A lone tyrosine was the only aromatic residue at the chosen site on the target, a fungal SCP2 domain-containing protein. It lay on a largely helical surface, among exposed methionines, lysines and amide side chains. A 70-residue minibinder was modified against this surface, each variant being built on the best design then available, termed the parent. All structures and effects described here came from computational prediction, and real binding may differ.

Target sequence: MSDVKVPGFQASELIAGLQTAFGKYSDTEKQAEIKKNNGIFELQVTNDKKETATWTIDLKKTGTVYKGKAQPKADVTIILSDATLMELASGKLNGQKAYMTGKLKTRGNMMLATKLDGVLKGAKAKL

Starting binder sequence: MSKKEKELAEDLEELAIMREFMGAAKKEIARKAREQGPLSEEVKESMRELLEMEKKYEKAVPRTKKKIMQ

Backbone model:
Amino acid sequence: MSDVKVPGFQASELIAGLQTAFGKYSDTEKQAEIKKNNGIFELQVTNDKKETATWTIDLKKTGTVYKGKAQPKADVTIILSDATLMELASGKLNGQKAYMTGKLKTRGNMMLATKLDGVLKGAKAKL
Amino acid sequence: MSKKEKELAEDLEELAIMREFMGAAKKEIARKAREQGPLSEEVKESMRELLEMEKKYEKAVPRTKKKIMQ
């Protein structure tokens, strides 16, 4: 597993946890998640110091999480704050509301972007 | 307001947000269709996702109405 943590981001622990949870999925569970989401999510996260970190969640081909831009090309690029990402993961905010209130911006498949909160909450439940 | 009433109010707000989001999604799909053609894989995939969301919405509306009207 590659190191996904980026200093200064609350998201680091969340993303590391997501990577661990994906490792706990059986092959069948992983393929179900891939089929359910069928997408590559590139997250561009900004912290309170206005620093930006990028992570990719591949739920189309590999069922993996890694640091950096999507390879191959993302189906959706999601731009949000560190705090907003944590709200989505905790269930305090859903993806549709985040989009409609401007807390989450997208390039690409905006419909796919609203699955992000489910991906984060589902992985948290596996931990 | 009671706890049950607060939950129903939240359910109604979620339905409204979902409806608004589906409207925004339709506009984005139309934009993609102009740029890429209506038969592009991105447009087709977006349409499949919109139809799934519409199905969820159609199921949620009568369920919420039943809670209010009981």

In the starting model, the binder's first helix laid F21 against target Q96, Y99, M100, M110, M111 and T114. Along the same helix, I17 rested on Q96 and K97, E13 formed a salt bridge with K97, and E28 lay against M110. From the second helix, M53 met target Q96 and M111, while E49 contacted M111 and paired with K115.

With E20D and L50M, the binder's engagement with the target was predicted to be preserved. The shorter aspartate at position 20 grazed target M100, just as the glutamate had. On the second helix, the flexible M50 settled against target M111, which the leucine had only brushed. This closer nonpolar contact brought the pair no net advantage, and the parent was retained.

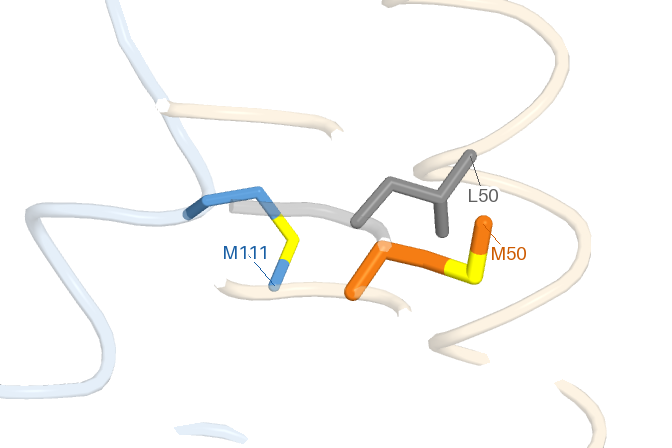
Binder substitution L50M beside target M111, with the old side chain in gray, the new one in orange and target residues in blue. Dashes in these pictures mark polar contacts in a single prediction; the text goes by what most predictions agree on, which may be fewer bonds.

Modelled binding moved downward after E13R and L50A, and the variant could not be placed reliably on the target. Arginine put a positive charge where E13 had paired with target K97, while alanine shortened a side chain near M111. Charge repulsion was a plausible cause, although the two effects were not separated.

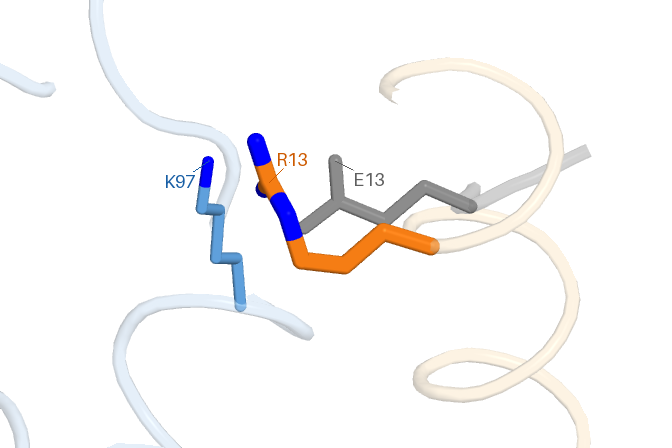
Binder substitution E13R with target K97.

K32R and A60S together were expected to leave binding as it was. Binder K32 had made only glancing contact with the target loop residues G108 and N109, whereas the longer arginine donated a hydrogen bond to the G108 backbone. Position 60 had no stable contact with either side chain. The new bond may have been worth little because it competed with water, and neither substitution was kept.

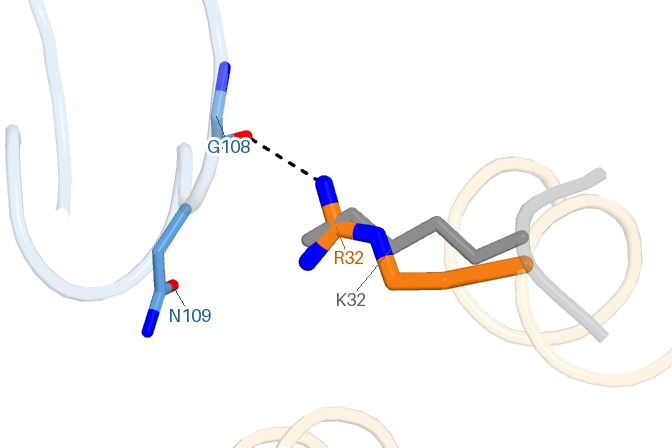
Binder substitution K32R with target G108 and N109.

When the binder was altered by A60S alone, its predicted grip was again unchanged. Neither alanine nor serine at this second-helix position engaged the target, so the added hydroxyl had no partner there. The result also suggested that A60S had not masked a benefit of K32R in the preceding variant.

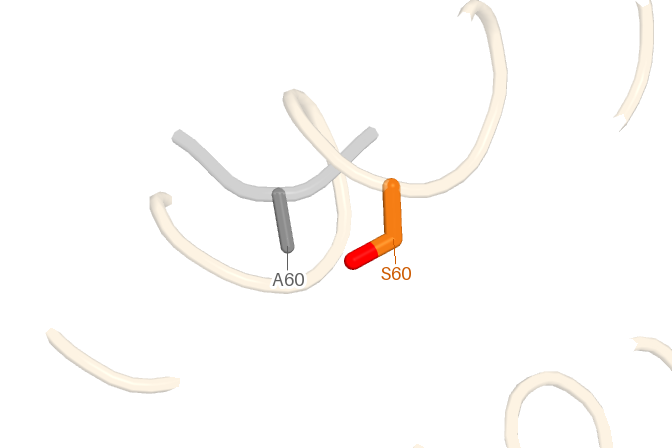
Binder substitution A60S, with no target residue near enough to be drawn.

On taking F21L and L50M, the binder was predicted to be severely impaired, and no dependable arrangement of the complex emerged. The F21 ring had spanned the patch formed by target Y99, M100, M110 and their neighbours. Leucine is also hydrophobic, but it is smaller and lacks a flat face. Since L50M, beside M111, had been tolerated earlier, loss of the ring was the likelier cause.

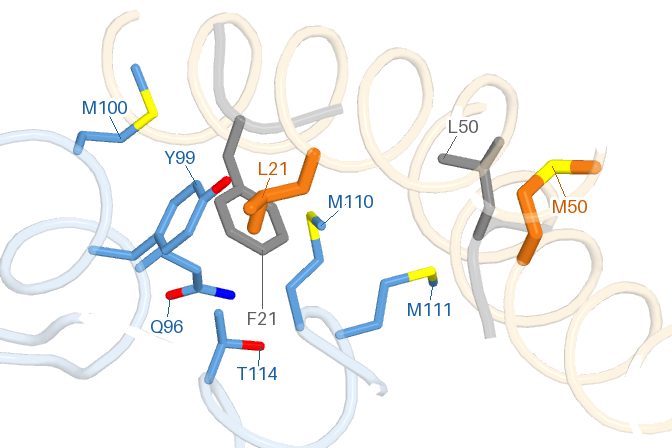
Binder substitutions F21L and L50M with target Q96, Y99, M100, M110, M111 and T114.

Computed binding fell steeply after I17W and E28Y, leaving the binder's position uncertain. Both substitutions introduced large aromatic groups on the first helix, one where I17 had fitted against target Q96 and K97, the other where E28 had met M110. Either might have crowded the interface, and this variant could not distinguish between them. The parent remained in place.

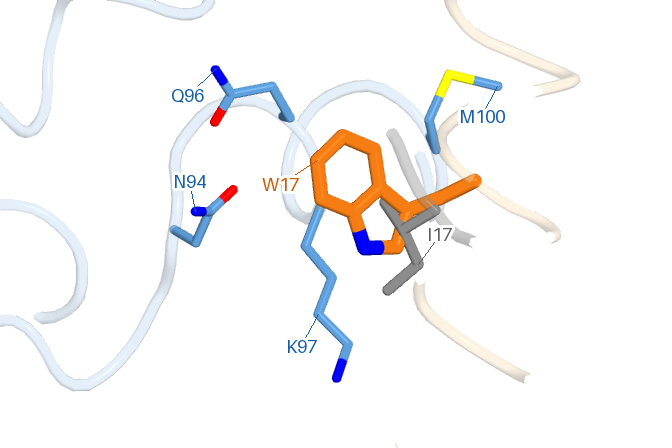
Binder substitution I17W with target N94, Q96, K97 and M100.

F21Y combined with E49R was expected to weaken binding greatly, and the model settled on no clear complex. Tyrosine added a polar hydroxyl to the ring that lay among the target's methionines. Arginine replaced the acidic partner of target K115 with a like charge and also changed the side chain lying against M111. Both could reasonably have contributed.

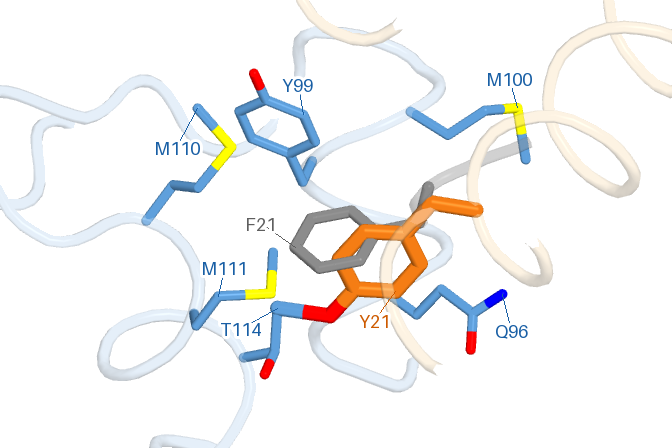
Binder substitution F21Y with target Q96, Y99, M100, M110, M111 and T114.

The substitutions E14A and I17M loosened the predicted grip, and the placement of the binder became unreliable. Alanine removed the slight contact of E14 with target N94. Methionine kept position 17 nonpolar but exchanged a compact, branched side chain for a flexible one, which may have fitted less well against Q96 and K97. Their individual shares of the loss were unknown.

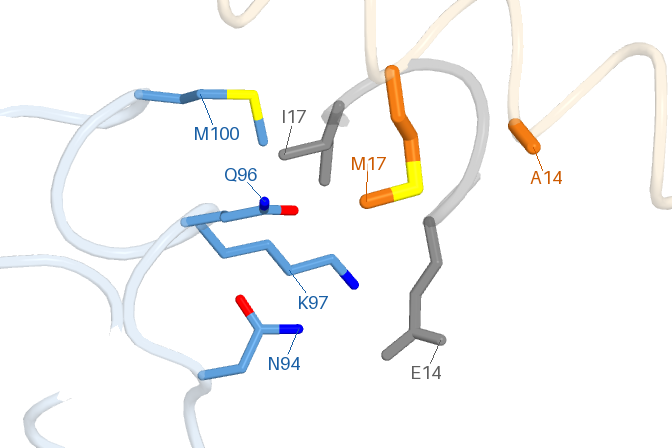
Binder substitutions I17M and E14A with target N94, Q96, K97 and M100.

With I17W and A25Y, predicted engagement was badly impaired, and no trustworthy binding mode was found. Binder A25 had sat just within reach of target M110 and M111, where a tyrosine might not have had room. Tryptophan in place of the isoleucine against Q96 and K97 had now featured in two large losses, which cast suspicion on it, though it was never tested alone.

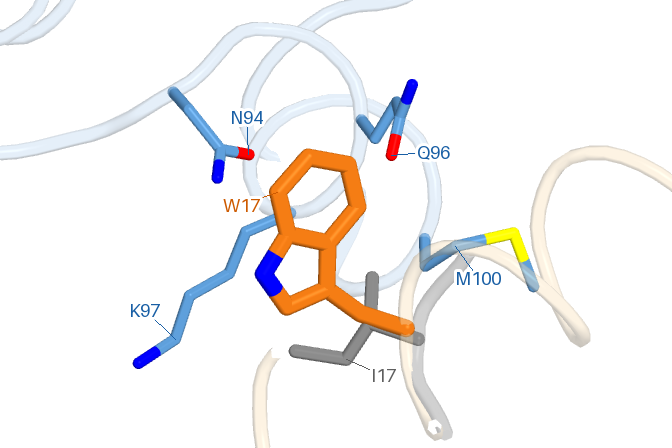
Binder substitution I17W, with the variant superimposed on the earlier design's pose, beside target N94, Q96, K97 and M100.

After A24N alone, modelled binding dropped sharply and the complex was no longer well defined. The alanine, about one helical turn from binder F21, had only skimmed target M100 and M110. A light contact evidently did not make the position free to vary. Asparagine probably pushed a larger, polar group into a close nonpolar space, and it also favors helices less than alanine does.

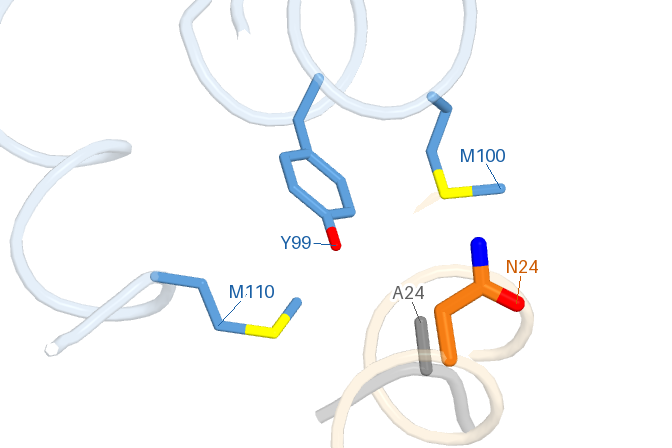
Binder substitution A24N with target Y99, M100 and M110.

I17G was expected to weaken binding markedly, and it too left the binder without a reliable placement. Glycine removed the whole side chain that had rested on target Q96 and K97, and may also have destabilized the first helix. Taken with the methionine and tryptophan variants, this suggested that isoleucine suited the position in both size and shape.

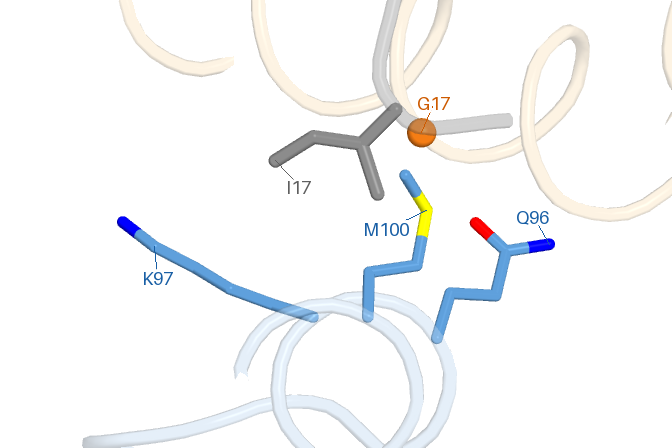
Binder substitution I17G with target Q96, K97 and M100.

The pair M18T and K56E tightened the predicted grip. M18 had made no lasting target contact, whereas T18 came lightly against Q96, and binder M53 gained a contact with T114. Position 56 stayed clear of the target, although the switch to an acid might have suited a site bearing K97 and K115. These modest changes did not fully explain the gain or assign it to one substitution. Both were carried forward in the new parent.

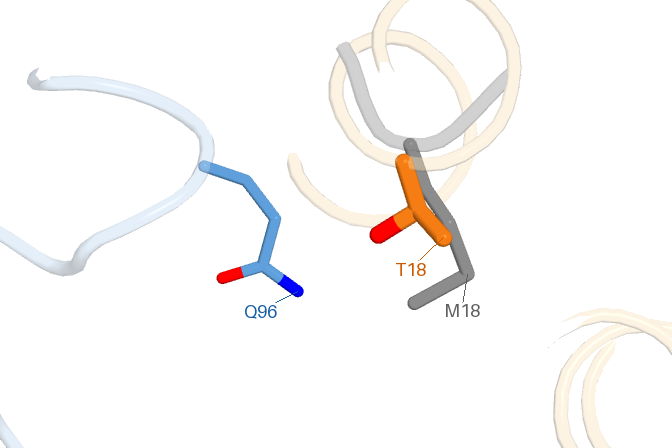
Binder substitution M18T with target Q96.

Introducing E20K and A24G into this parent was predicted to impair engagement severely, with no credible complex remaining. E20 had grazed target M100, and A24 had lain at the edge of Y99, M100 and M110. Glycine removed a methyl group and made the helix more flexible, while lysine reversed a charge near a basic surface. The result agreed with a preference for alanine at position 24, but E20K could have shared the blame.

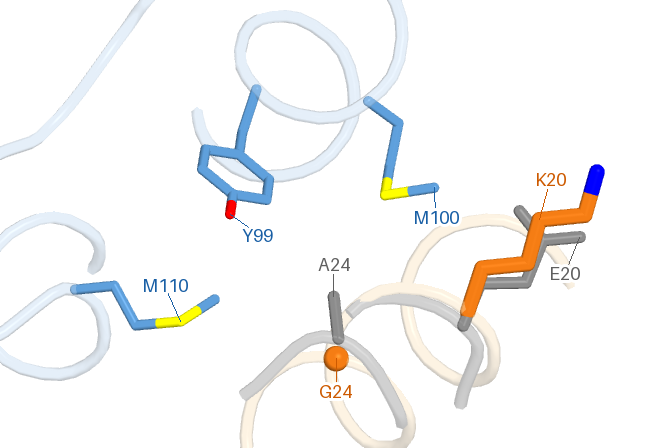
Binder substitutions A24G and E20K with target Y99, M100 and M110.

Computed binding moved far downward after F21M and E45T, and the binder's orientation was unresolved. Methionine, like leucine before it, offered a nonpolar chain without the breadth of the ring that had covered the patch around target Y99 and M100. Threonine was probably too short to maintain the hydrogen bond that E45 made in this parent to N38, on a target strand. Either loss could have mattered.

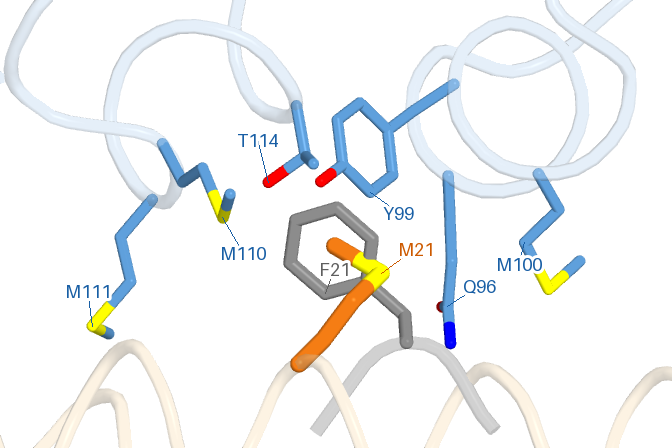
Binder substitution F21M with target Q96, Y99, M100, M110, M111 and T114.

K32E and S46G were expected to weaken binding. In the parent, K32 was hydrogen bonded to the backbone of target G108, and S46 to N109. Glutamate, which cannot donate such a bond, lost contact with the target, and glycine only brushed M111. Binder A25 moved against M111, but M53 left T114. Releasing the target loop from both binder helices plausibly accounted for the decline.

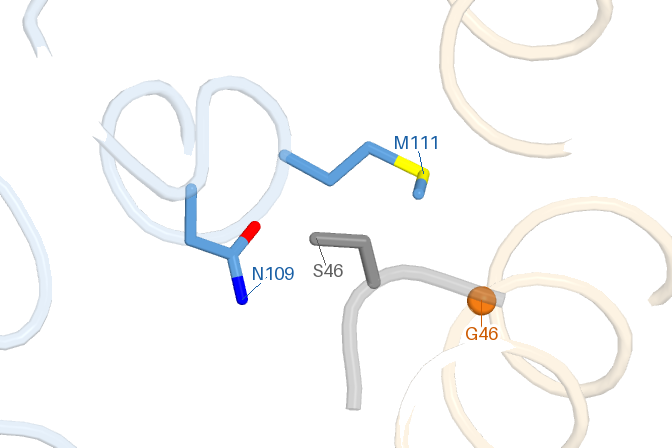
Binder substitution S46G with target N109 and M111.

When the binder was altered by F21Y and K32R, its modelled grip loosened. Y21 kept most of the phenylalanine's contacts and formed a hydrogen bond to target T114, but lost M111. R32 only skirted G108, N109 and M110, without the lysine's backbone bond. Although binder A25 gained M111, M53 withdrew from M111 and T114, and E14 lost a hydrogen bond to N94. As K32R had been tolerated in the earlier parent, the hydroxyl was the likelier source of this rearrangement.

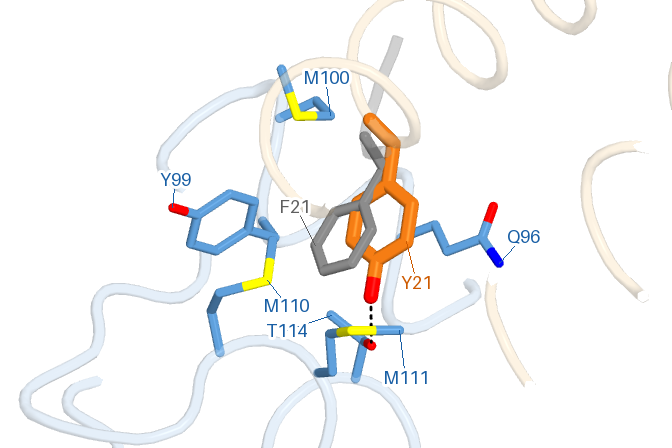
Binder substitution F21Y with target Q96, Y99, M100, M110, M111 and T114.

With E28F alone, engagement was predicted to be enhanced. The glutamate had lain against target M110 only, whereas the ring extended across N109, M110 and M111, a surface that probably favored an aromatic face over a charge. Binder A25 gained M111 and E42 formed a hydrogen bond to N109, while F21 and E49 gave up M111 and E14 lost its bond to N94. This variant became the parent. It also suggested that the earlier loss with E28Y owed more to I17W, or to the tyrosine hydroxyl, than to a ring at position 28.

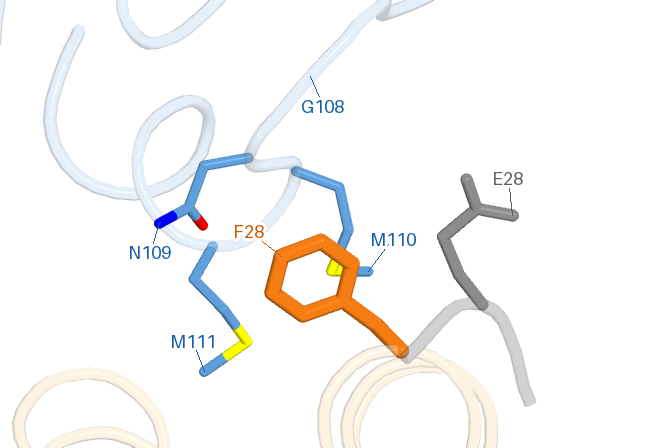
Binder substitution E28F with target G108, N109, M110 and M111.

Modelled binding declined steeply after F28E and E42D. The restored glutamate again reached only target M110, and the shorter D42 lost the hydrogen bond to N109 along with any stable contact. Binder F21 and E49 recovered M111, and M53 met Q96, but these gains did not compensate. The reversal supported the value of the ring, although shortening position 42 may have deepened the loss. The parent was kept.

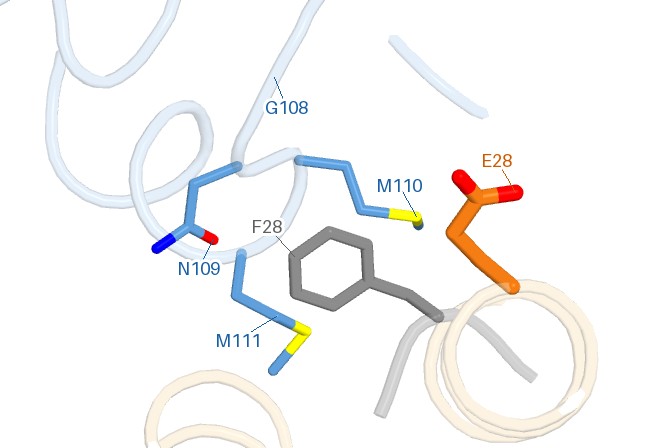
Binder substitution F28E with target G108, N109, M110 and M111.

E13F and E14Q were expected to improve binding. In this parent, E13 had only slight contact with target K97, and E14 with N94 and K97. F13 lay against the long lysine side chain, while Q14, whose amide can both donate and accept, formed hydrogen bonds to N94 and Q96. Binder E10 took up a salt bridge with K97, so the lysine had both a nonpolar and an acidic partner. The two substitutions were adopted together, their separate contributions unresolved.

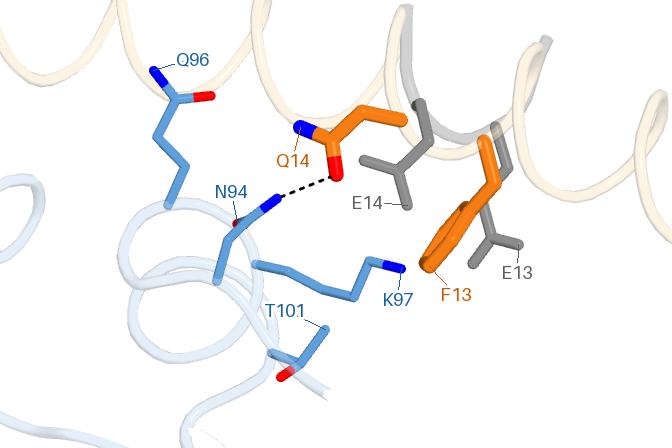
Binder substitutions E14Q and E13F with target N94, Q96, K97 and T101.

This variant, carrying E13F, E14Q, M18T, E28F and K56E, was the best design overall. It was predicted to bind far better than the starting design, through a confidently modelled interface.

Final binder sequence: MSKKEKELAEDLFQLAITREFMGAAKKFIARKAREQGPLSEEVKESMRELLEMEKEYEKAVPRTKKKIMQ

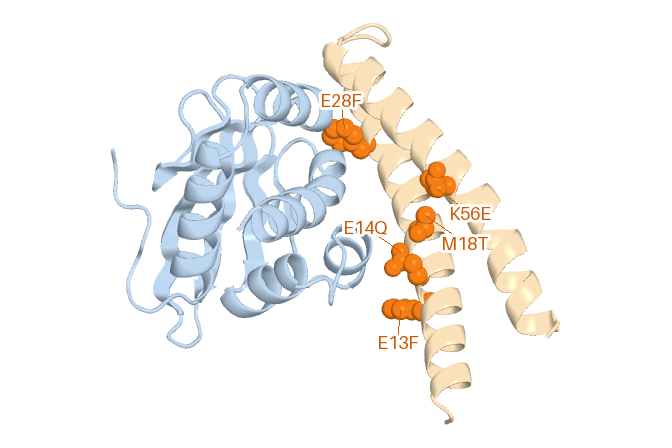
The final complex, with the target in pale blue, the binder in pale orange and side chains differing from the starting design as orange spheres.

The predictions favored a nonpolar face on the binder's first helix, with phenylalanine at position 21 covering target Q96, Y99, M100, M110 and T114, and another at position 28 covering N109, M110 and M111. Isoleucine was preferred at position 17, against Q96, K97 and M100, and alanine at positions 24 and 25, where space appeared limited. Around this core, the favored design met K97 with the ring of F13 and the acid of E10, and offered hydrogen bonds from Q14 to N94 and Q96 and from T18 to Q96. On the second helix, long acidic side chains linked E42 to N109, E45 to N38 and E49 to K115.

The predictions disfavored asparagine at position 24, glycine at position 17 and, less directly, any of the tested replacements for F21. Evidence from paired substitutions also argued against other side chains at position 17, glycine at position 24, bulk at position 25, positive charges facing K97 or K115, and removal of the hydrogen bonds to the G108 and N109 loop.